# Swapping side chains on a minibinder for an FBD domain-containing protein

A tyrosine sits on a strand near the target's N-terminus, with an aspartate two positions away on either side. The target is an FBD domain-containing protein from Brassicaceae, and our 64-residue minibinder starts with its second strand paired against that stretch and its second helix lying alongside. The structures here are all modeled, so every effect on binding is a prediction, not a measurement.

The target sequence: MSCLDDAYIDFDSRPDDKFLATLSSLSSLALYLKDEMVVGCSTIKFSRLMECIIYPEESDWIEPTLLLLGNSPKLKSLTIDYDCTPEPEDLPLSWNPPSSVPGCLSSELELFVWKFYGGREEEEQFLKYILANAKCLKTAVISLMRTTPDLEMMMEALKDIPRVSTESKLMFET

The starting binder: MKKTYYAVFIRDGDNKPQIALFTKSQYDAIPKNFDVYEVKVFDSKKEAREYMKKRFKERLKKRR

Here is the predicted structure of the unmutated complex.
């Protein structure tokens, strides 16, 4: 299997080297992000990856996702999807901005999606970072957690976040 | 020409089967040392991807 284009990945432990080697060829990745995959993702150059969906489990997904962006020069679509996250409000998030802007943000990223956004400080910092640096962004789609108090106030706050791509559309889903 | 798409579940060591999409030529070329666990065939890439996403999310939610 010299070339693998689309994969849905949920490793509990480090995969065989032959399987790791195939991941660098992906054009589309859906990743259930666990502590075990943080090391694996940080060492892979995703030279052809154009679409990525991150499903956070129970650990900090922000820093590993920023590393993945740095290793994914062709990425056009990024999704953060909390639908399968056991306790998204309890994730141990931290915000440490990268020392340099991932190249895919400057030149490639066109679609950003966040399903069940919670609005925590670290989440807002990550979102602000994406919107401030994604120069080619065409669309951002955000849905809110069902438990979000005052959904309209949250949507208005999100509309106020500056976007470097001034013609981009911000859309909300329920 | 009509294309066929294969949703393939591949075991790797002690990990659960991982899910990947193959065209017919890619499926026929899978090396024998890969442990193919389950296969489902589709006429449409969109339907194959929707099925794979569904199976993946079902697995993730069962863990709770």
């Amino acid at each position: 299997m010299s070339c693998l284009d689309d994969a849905y990945i949920d490793f509990d432990s480090r995969p065989d080297d032959k399987f790791l080697a195939t991941l660098s060829s992906l054009s589309s990745l859906a990743l259930y992000l666990k502590d075990e995959m943080v090391v694996g993702c940080s060492t892979i150059k995703f030279s052809r990856l154009m679409e990525c969906i991150i499903y956070p489990e129970e650990s900090d997904w922000i820093e590993p996702t920023l590393l993945l962006l740095g290793n994914s020069p062709k990425l056009k679509s990024l999704t953060i999807d909390y639908d399968c996250t056991p306790e998204p409000e309890d994730l141990p998030l931290s915000w440490n901005p990268p020392s340099s802007v991932p190249g895919c943000l400057s030149s490639e990223l066109e679609l950003f999606v966040w399903k069940f956004y919670g609005g925590r400080e670290e989440e807002e910092q990550f979102l602000k970072y994406i919107l401030a640096n994604a120069k080619c962004l065409k669309t951002a789609v955000i849905s809110l957690m069902r438990t979000t108090p005052d959904l309209e106030m949250m949507m208005e706050a999100l509309k106020d976040i500056p976007r470097v791509s001034t013609e981009s559309k911000l859309m909300f889903e329920t | 020409m009509k294309k066929t798409y294969y949703a393939v579940f591949i075991r790797d060591g002690d990990n659960k089967p991982q899910i990947a999409l193959f065209t017919k030529s890619q499926y026929d070329a899978i090396p024998k040392n890969f442990d193919v666990y389950e296969v489902k065939v589709f006429d449409s890439k969109k339907e194959a991807r929707e099925y794979m996403k569904k199976r993946f999310k079902e697995r993730l939610k069962k863990r709770r």

That tyrosine is the target's Tyr8. Every swap is made in the binder, and each design is compared with its parent, the best design up to that point.

1. Does the M52Q variant retain less affinity than the parent? Yes, it is predicted to retain far less. Met52, on the binder's second helix, rests against the target's Tyr8, and with glutamine there the model cannot place the binder reliably. Glutamine has a similar length but a polar tip, which suggests that the aromatic ring needs a greasy partner here.

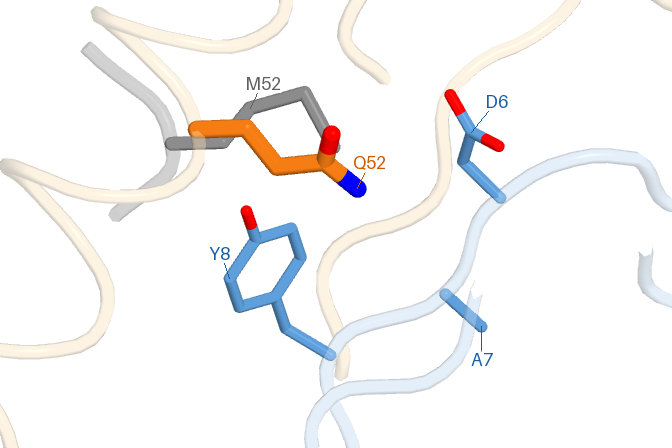
M52Q beside the target's Asp6, Ala7 and Tyr8, with the old side chain gray, the new one orange and target residues blue. These views use one predicted model apiece and draw its polar contacts as dashes; a bond that most other predictions lack is treated as absent in the text.

2. Is the interaction likely to be reinforced by K16P+M52Q? No, it is likely to be badly undermined. The binder's loop residue Lys16 forms salt bridges with the target's Asp10 and Asp12, which proline cannot do. No dependable complex emerges, but M52Q has that effect alone, so we learn little about the proline.

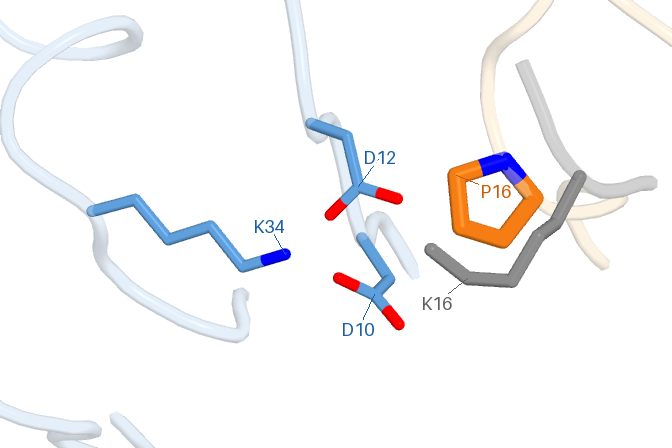
K16P with the target's Asp10, Asp12 and Lys34.

3. What happens to affinity when Q18L+F56H is introduced? Predicted affinity falls steeply. The binder's Gln18, on the pairing strand, touches the target's Ile9, Phe11 and Phe19 and hydrogen-bonds to the Asp10 backbone. Its helix residue Phe56 covers the target's Tyr8, Ile9, Asp10 and Tyr55. The variant has no trustworthy placement, and either the lost amide or the smaller, more polar ring could be responsible.

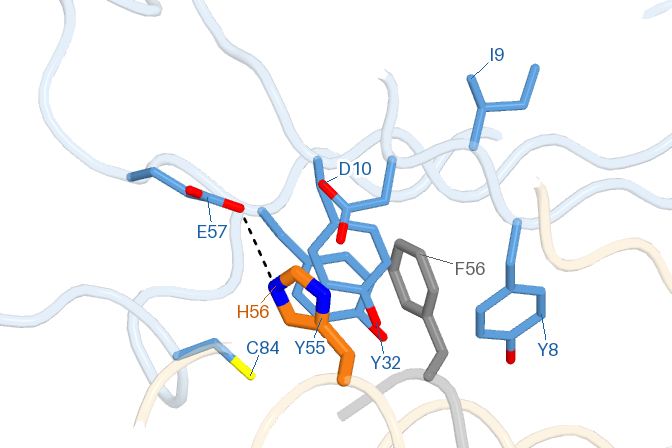
F56H among the target's Tyr8, Ile9, Asp10, Tyr32 and Tyr55.

4. Does F56W leave binding intact? No, it severely impairs modeled binding. This swap stands alone and keeps an aromatic ring, yet the binder's position becomes uncertain. The space between the target's strand and its Tyr55 appears to suit phenylalanine's particular size and shape.

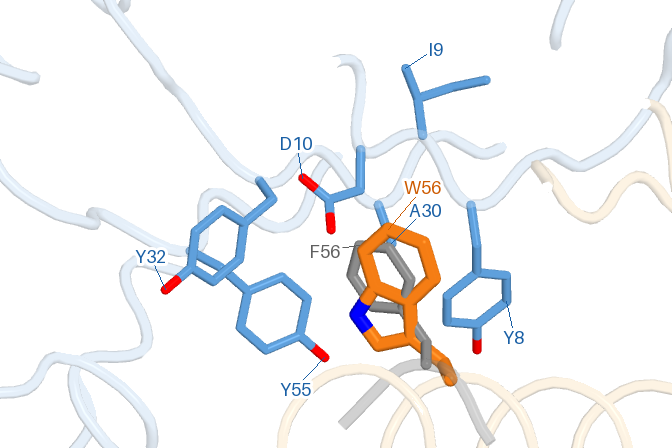
F56W among the target's Tyr8, Ile9, Asp10, Ala30, Tyr32 and Tyr55.

5. Would D12V+K53E hurt how this binder sticks to the target? No, it should help, actually. The binder's loop residue Asp12 hydrogen-bonds to the backbone of the target's Asp16, but also sits near that residue's negative charge. Valine removes the repulsion and settles against the target's Phe11 and Phe19. On the helix, Glu53 keeps the lysine's contact with the target's Tyr8 and adds a hydrogen bond to its Tyr55. Either could explain the gain, and both carry forward into the new parent.

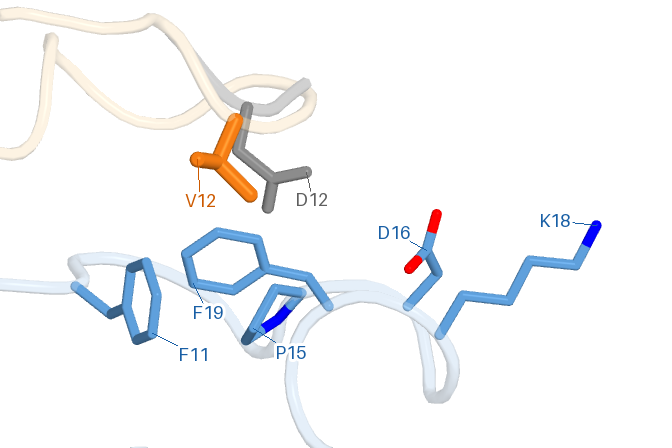
D12V near the target's Phe11, Pro15, Asp16 and Phe19.

6. Does L21Q+F56L strengthen, weaken or preserve binding? It weakens it greatly, by this estimate. The binder's Leu21 pairs backbone to backbone with the target's Asp6 and leans on that residue, while leucine at binder position 56 gives up the flat ring. The model finds no convincing arrangement. This fits a need for phenylalanine, although L21Q may share the blame.

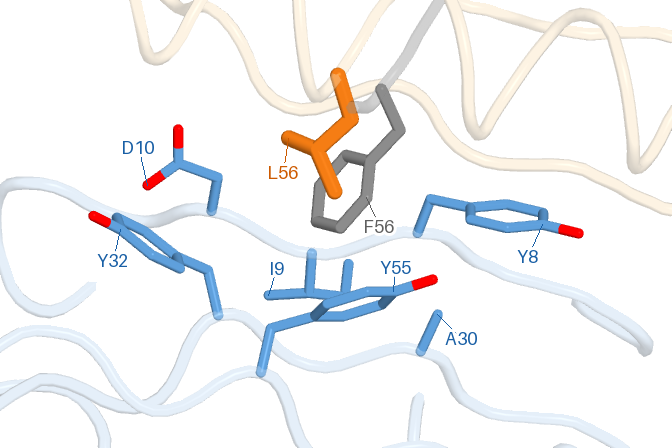
F56L, laid onto the earlier design's pose, with the target's Tyr8, Ile9, Asp10 and Tyr55.

7. Does the I19E variant retain less affinity than the parent? Yes, less is expected. The binder's Ile19 forms a backbone hydrogen bond with the target's Tyr8. Glutamate keeps that bond and even adds contact with the tyrosine, so the contacts do not explain the loss. One possibility is that isoleucine, which branches close to the backbone and favors strands, holds this segment in shape for pairing.

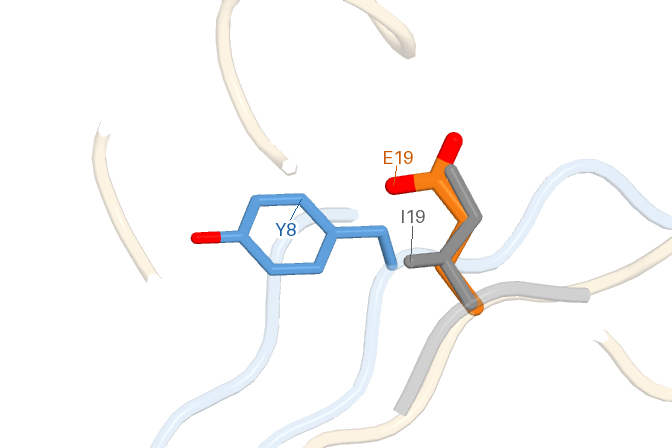
I19E beside the target's Tyr8.

8. Is the interaction likely to be reinforced by Q18I+F34Y? Yes, it is likely reinforced. In the parent, the binder's Gln18 touches the target's Ile9 and Phe11. Isoleucine gives up the hydrogen bond to the target's Asp10 backbone but extends the contact to Leu4 and Phe19, a nonpolar side chain in a nonpolar patch. The binder's Tyr34 reaches from its loop to the target's Met1, where the parent's phenylalanine has no lasting contact. The swaps cannot be credited separately, and both join the parent.

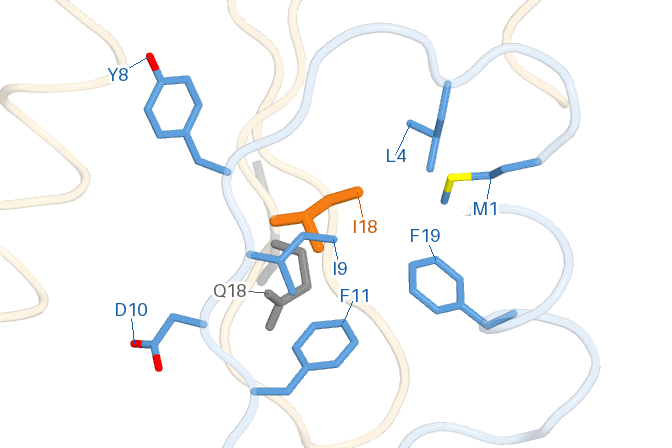
Q18I among the target's Leu4, Ile9, Phe11 and Phe19.

9. What happens to affinity when I19L+K57F is introduced? Computed affinity drops sharply. The binder's helix residue Lys57 lies against the target's Tyr55 and Cys84 and forms salt bridges with Asp81 and Asp83. Phenylalanine offers those acids no charge, and leucine also alters the pairing strand. With no reliable complex to inspect, the lost salt bridges are only a suspect.

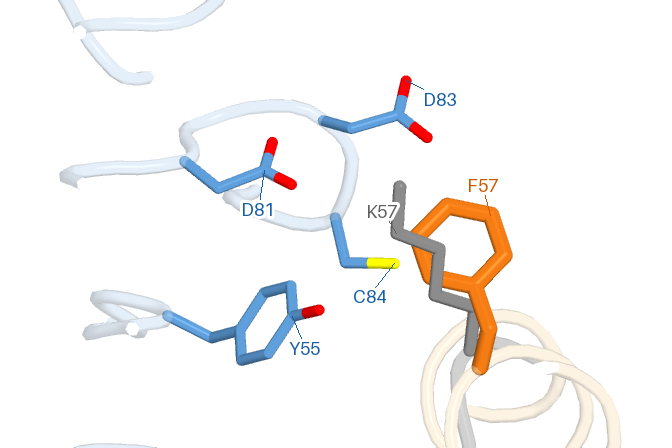
K57F near the target's Tyr55, Asp81, Asp83 and Cys84.

10. Does I19M+L60V leave binding intact? No, it is predicted to impair it. Methionine preserves the backbone bond to the target's Tyr8. The binder's Leu60 reaches from the helix to the target's Asp10, Tyr32, Tyr55 and Cys84, and the shorter valine loses Tyr55. The cost could come from that gap, from replacing the strand's isoleucine, or from both.

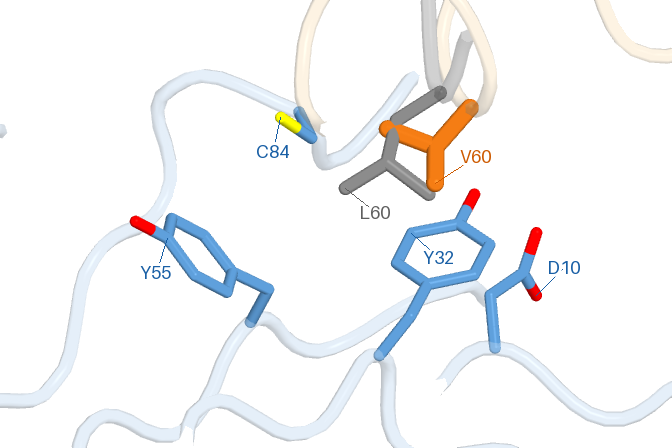
L60V with the target's Asp10, Tyr32, Tyr55 and Cys84.

11. Would I19L+R63K hurt how this binder sticks? Yes, it is predicted to hurt. Near the end of the binder's helix, Lys63 keeps the arginine's salt bridges to the target's Asp10 and Asp12 and adds contact with Tyr32. The binder's Leu19 keeps its backbone bond and now leans on the target's Tyr8. Nothing here accounts for the decline, though it is milder than with I19L+K57F, which adds to the suspicion around K57F.

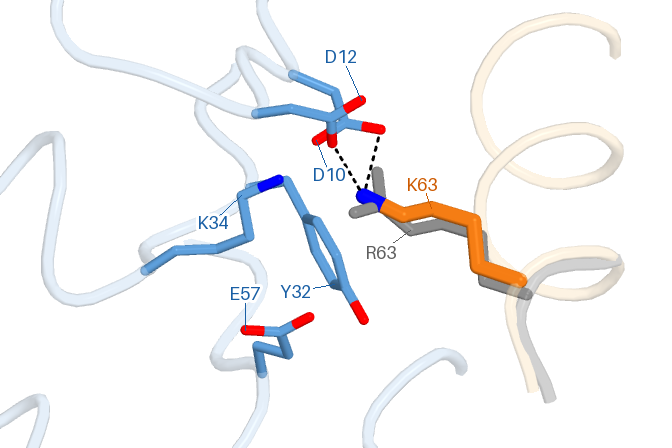
R63K near the target's Asp10, Asp12, Tyr32 and Lys34.

12. Does Y34H+R49Y strengthen, weaken or preserve binding? It weakens it, by this estimate. Histidine still touches the target's Met1. The binder's Arg49, on the helix, forms salt bridges with the target's Asp6 and Glu51, whereas tyrosine only touches and hydrogen-bonds to Asp6. Losing a positive charge between two acids is the likelier cause, though it is not isolated.

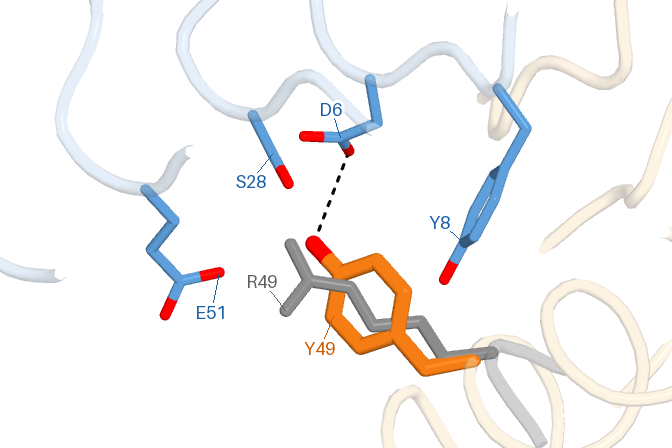
R49Y near the target's Asp6, Tyr8, Ser28 and Glu51.

13. Does the I18L+L60A variant retain less affinity than the parent? Yes, the model gives it less. Leucine at binder position 18 keeps the target's Phe11 and Phe19 but loses Leu4 and Ile9. Alanine at binder position 60 reaches only the target's Tyr32, letting go of Asp10, Tyr55 and Cys84. Both swaps thin the packing, so either may contribute.

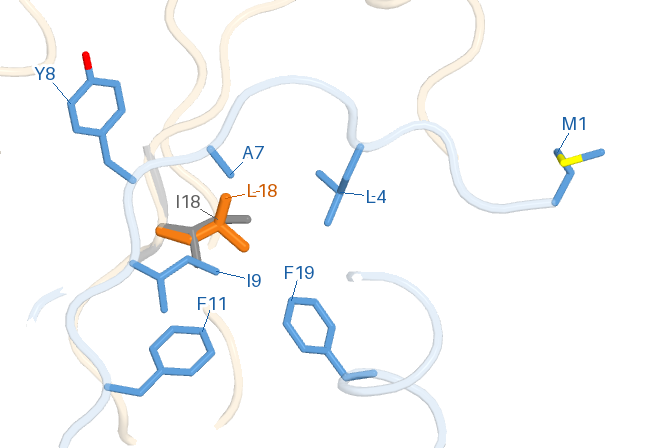
I18L among the target's Leu4, Ile9, Phe11 and Phe19.

14. Is the interaction likely to be reinforced by R49K? No, it is likely left about as is. Lysine keeps both salt bridges, to the target's Asp6 and Glu51, and adds a hydrogen bond to its Ser28. Taken with the tyrosine variant, this suggests that positive charge matters more here than which side chain supplies it. The parent keeps its arginine.

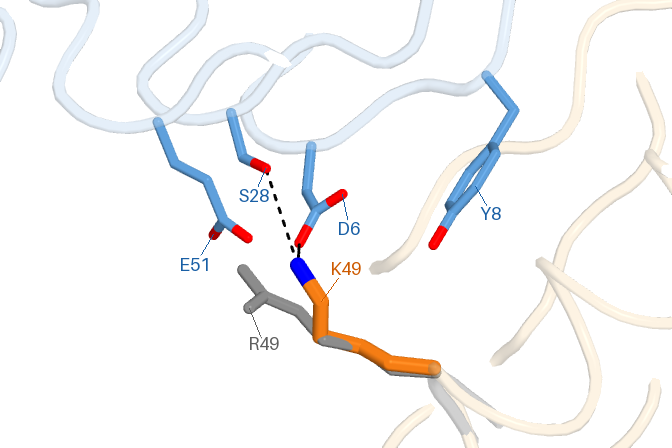
R49K near the target's Asp6, Ser28 and Glu51.

15. What happens to affinity when V12T+R64M is introduced? Predicted affinity falls a long way. Threonine puts a hydroxyl in place of a valine methyl, loses the target's Phe19 and only grazes Phe11. The binder's nearby Asn15 also loses its hold on the target's Phe11, Asp12 and Ser13. At the binder's C-terminus, methionine still meets the target's Cys84 and Pro86 but lacks the arginine's hydrogen bond to the Thr85 backbone. The disturbed loop looks like the larger problem, but the swaps are not tested apart.

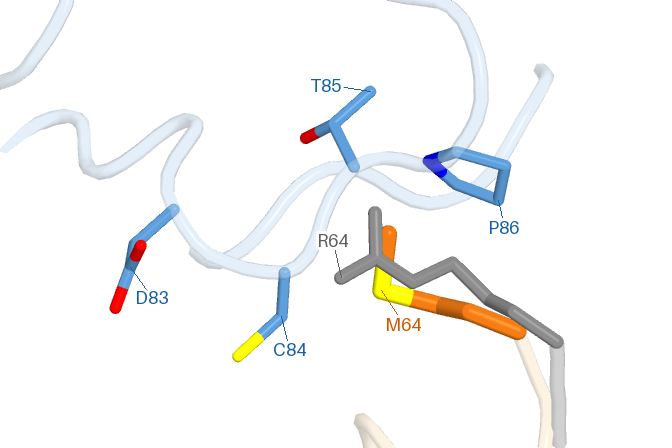
R64M beside the target's Cys84, Thr85 and Pro86.

16. Does I19M+F22I leave binding intact? No, it impairs computed binding. Methionine again keeps the backbone bond to the target's Tyr8, this time leaning on the residue too. The binder's Phe22, farther along the strand, covers the target's Cys3 and Leu4, while the smaller isoleucine just brushes Leu4. The ring's reach probably helps, though replacing the binder's Ile19 may cost something as well.

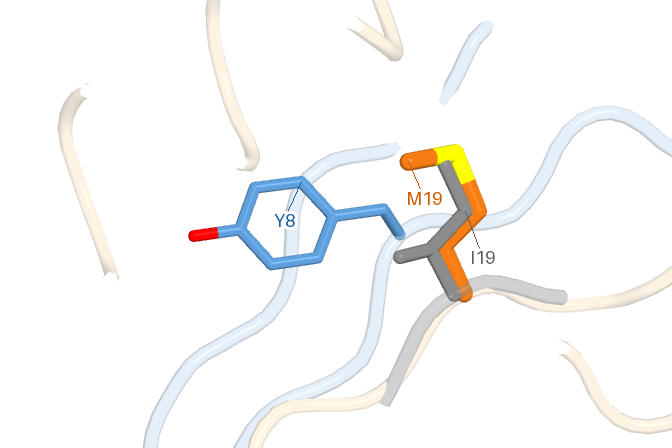
I19M beside the target's Tyr8.

17. Would P17G hurt how this binder sticks? No, it should help. The binder's Pro17, in the loop just before the pairing strand, makes no lasting contact with the target. Glycine forms a backbone hydrogen bond with the target's Asp10, plausibly because it supplies the backbone NH and flexibility that proline lacks. The binder's Arg59 also gains salt bridges to the target's Asp10 and Asp12, while its Lys16 loses the one to Asp12. This swap is kept.

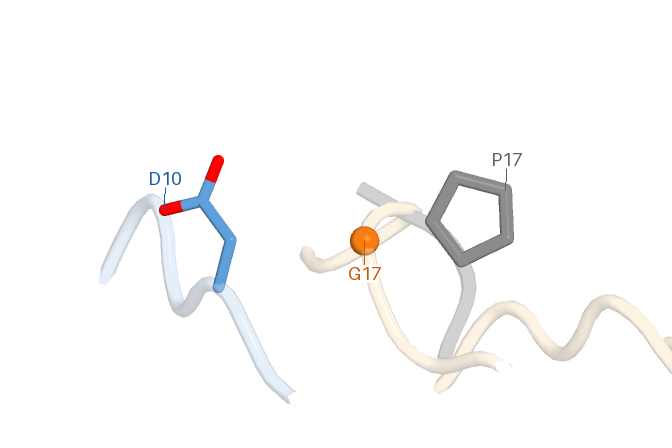
P17G beside the target's Asp10.

The best design overall carries D12V+P17G+Q18I+F34Y+K53E. Its modeled interface is confident, and it is predicted to bind far better than the starting binder.

Its sequence: MKKTYYAVFIRVGDNKGIIALFTKSQYDAIPKNYDVYEVKVFDSKKEAREYMEKRFKERLKKRR

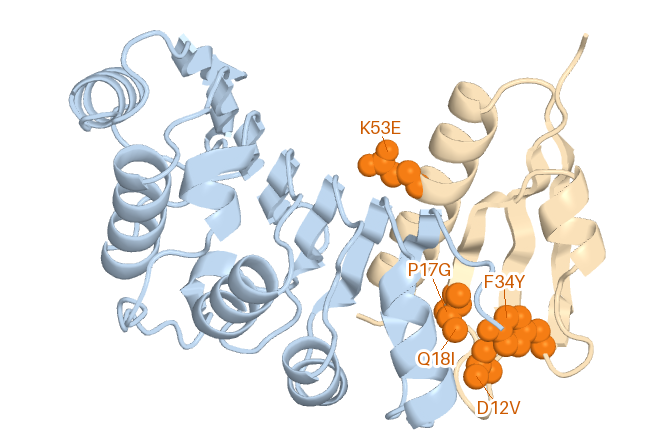
The final complex, with the target pale blue, the binder pale orange and side chains that differ from the start shown as orange spheres.

So what does this target want? The predictions favor a binder strand that pairs with the target's Asp6, Tyr8 and Asp10, here through binder residues Leu21, Ile19 and Gly17. They favor glycine over proline at binder position 17 and isoleucine at 19, where every design with a replacement fares worse despite any added contact.

They also favor nonpolar side chains over the target's hydrophobic surfaces. The clearest cases are the binder's Met52 against the target's Tyr8 and its Phe56 between the target's Tyr8 and Tyr55. Paired swaps give softer support to the binder's Val12 and Ile18 near the target's Phe11 and Phe19, to its Phe22 over Cys3 and Leu4, and to its Leu60 beside the target's Tyr32 and Tyr55. Binder residues Tyr34 and Glu53 come with the improved designs, but their own contributions are unknown.

Around that core, the predictions favor positive charges facing the target's acids: arginine or lysine at binder position 49 for Asp6 and Glu51, lysine at 57 for Asp81 and Asp83, and arginines at 59 and 63 for Asp10 and Asp12. They argue against removing the charge at binder position 49 or 57, putting polar groups at 12 or 52, shortening 22 or 60, and replacing Phe56, even with another aromatic ring.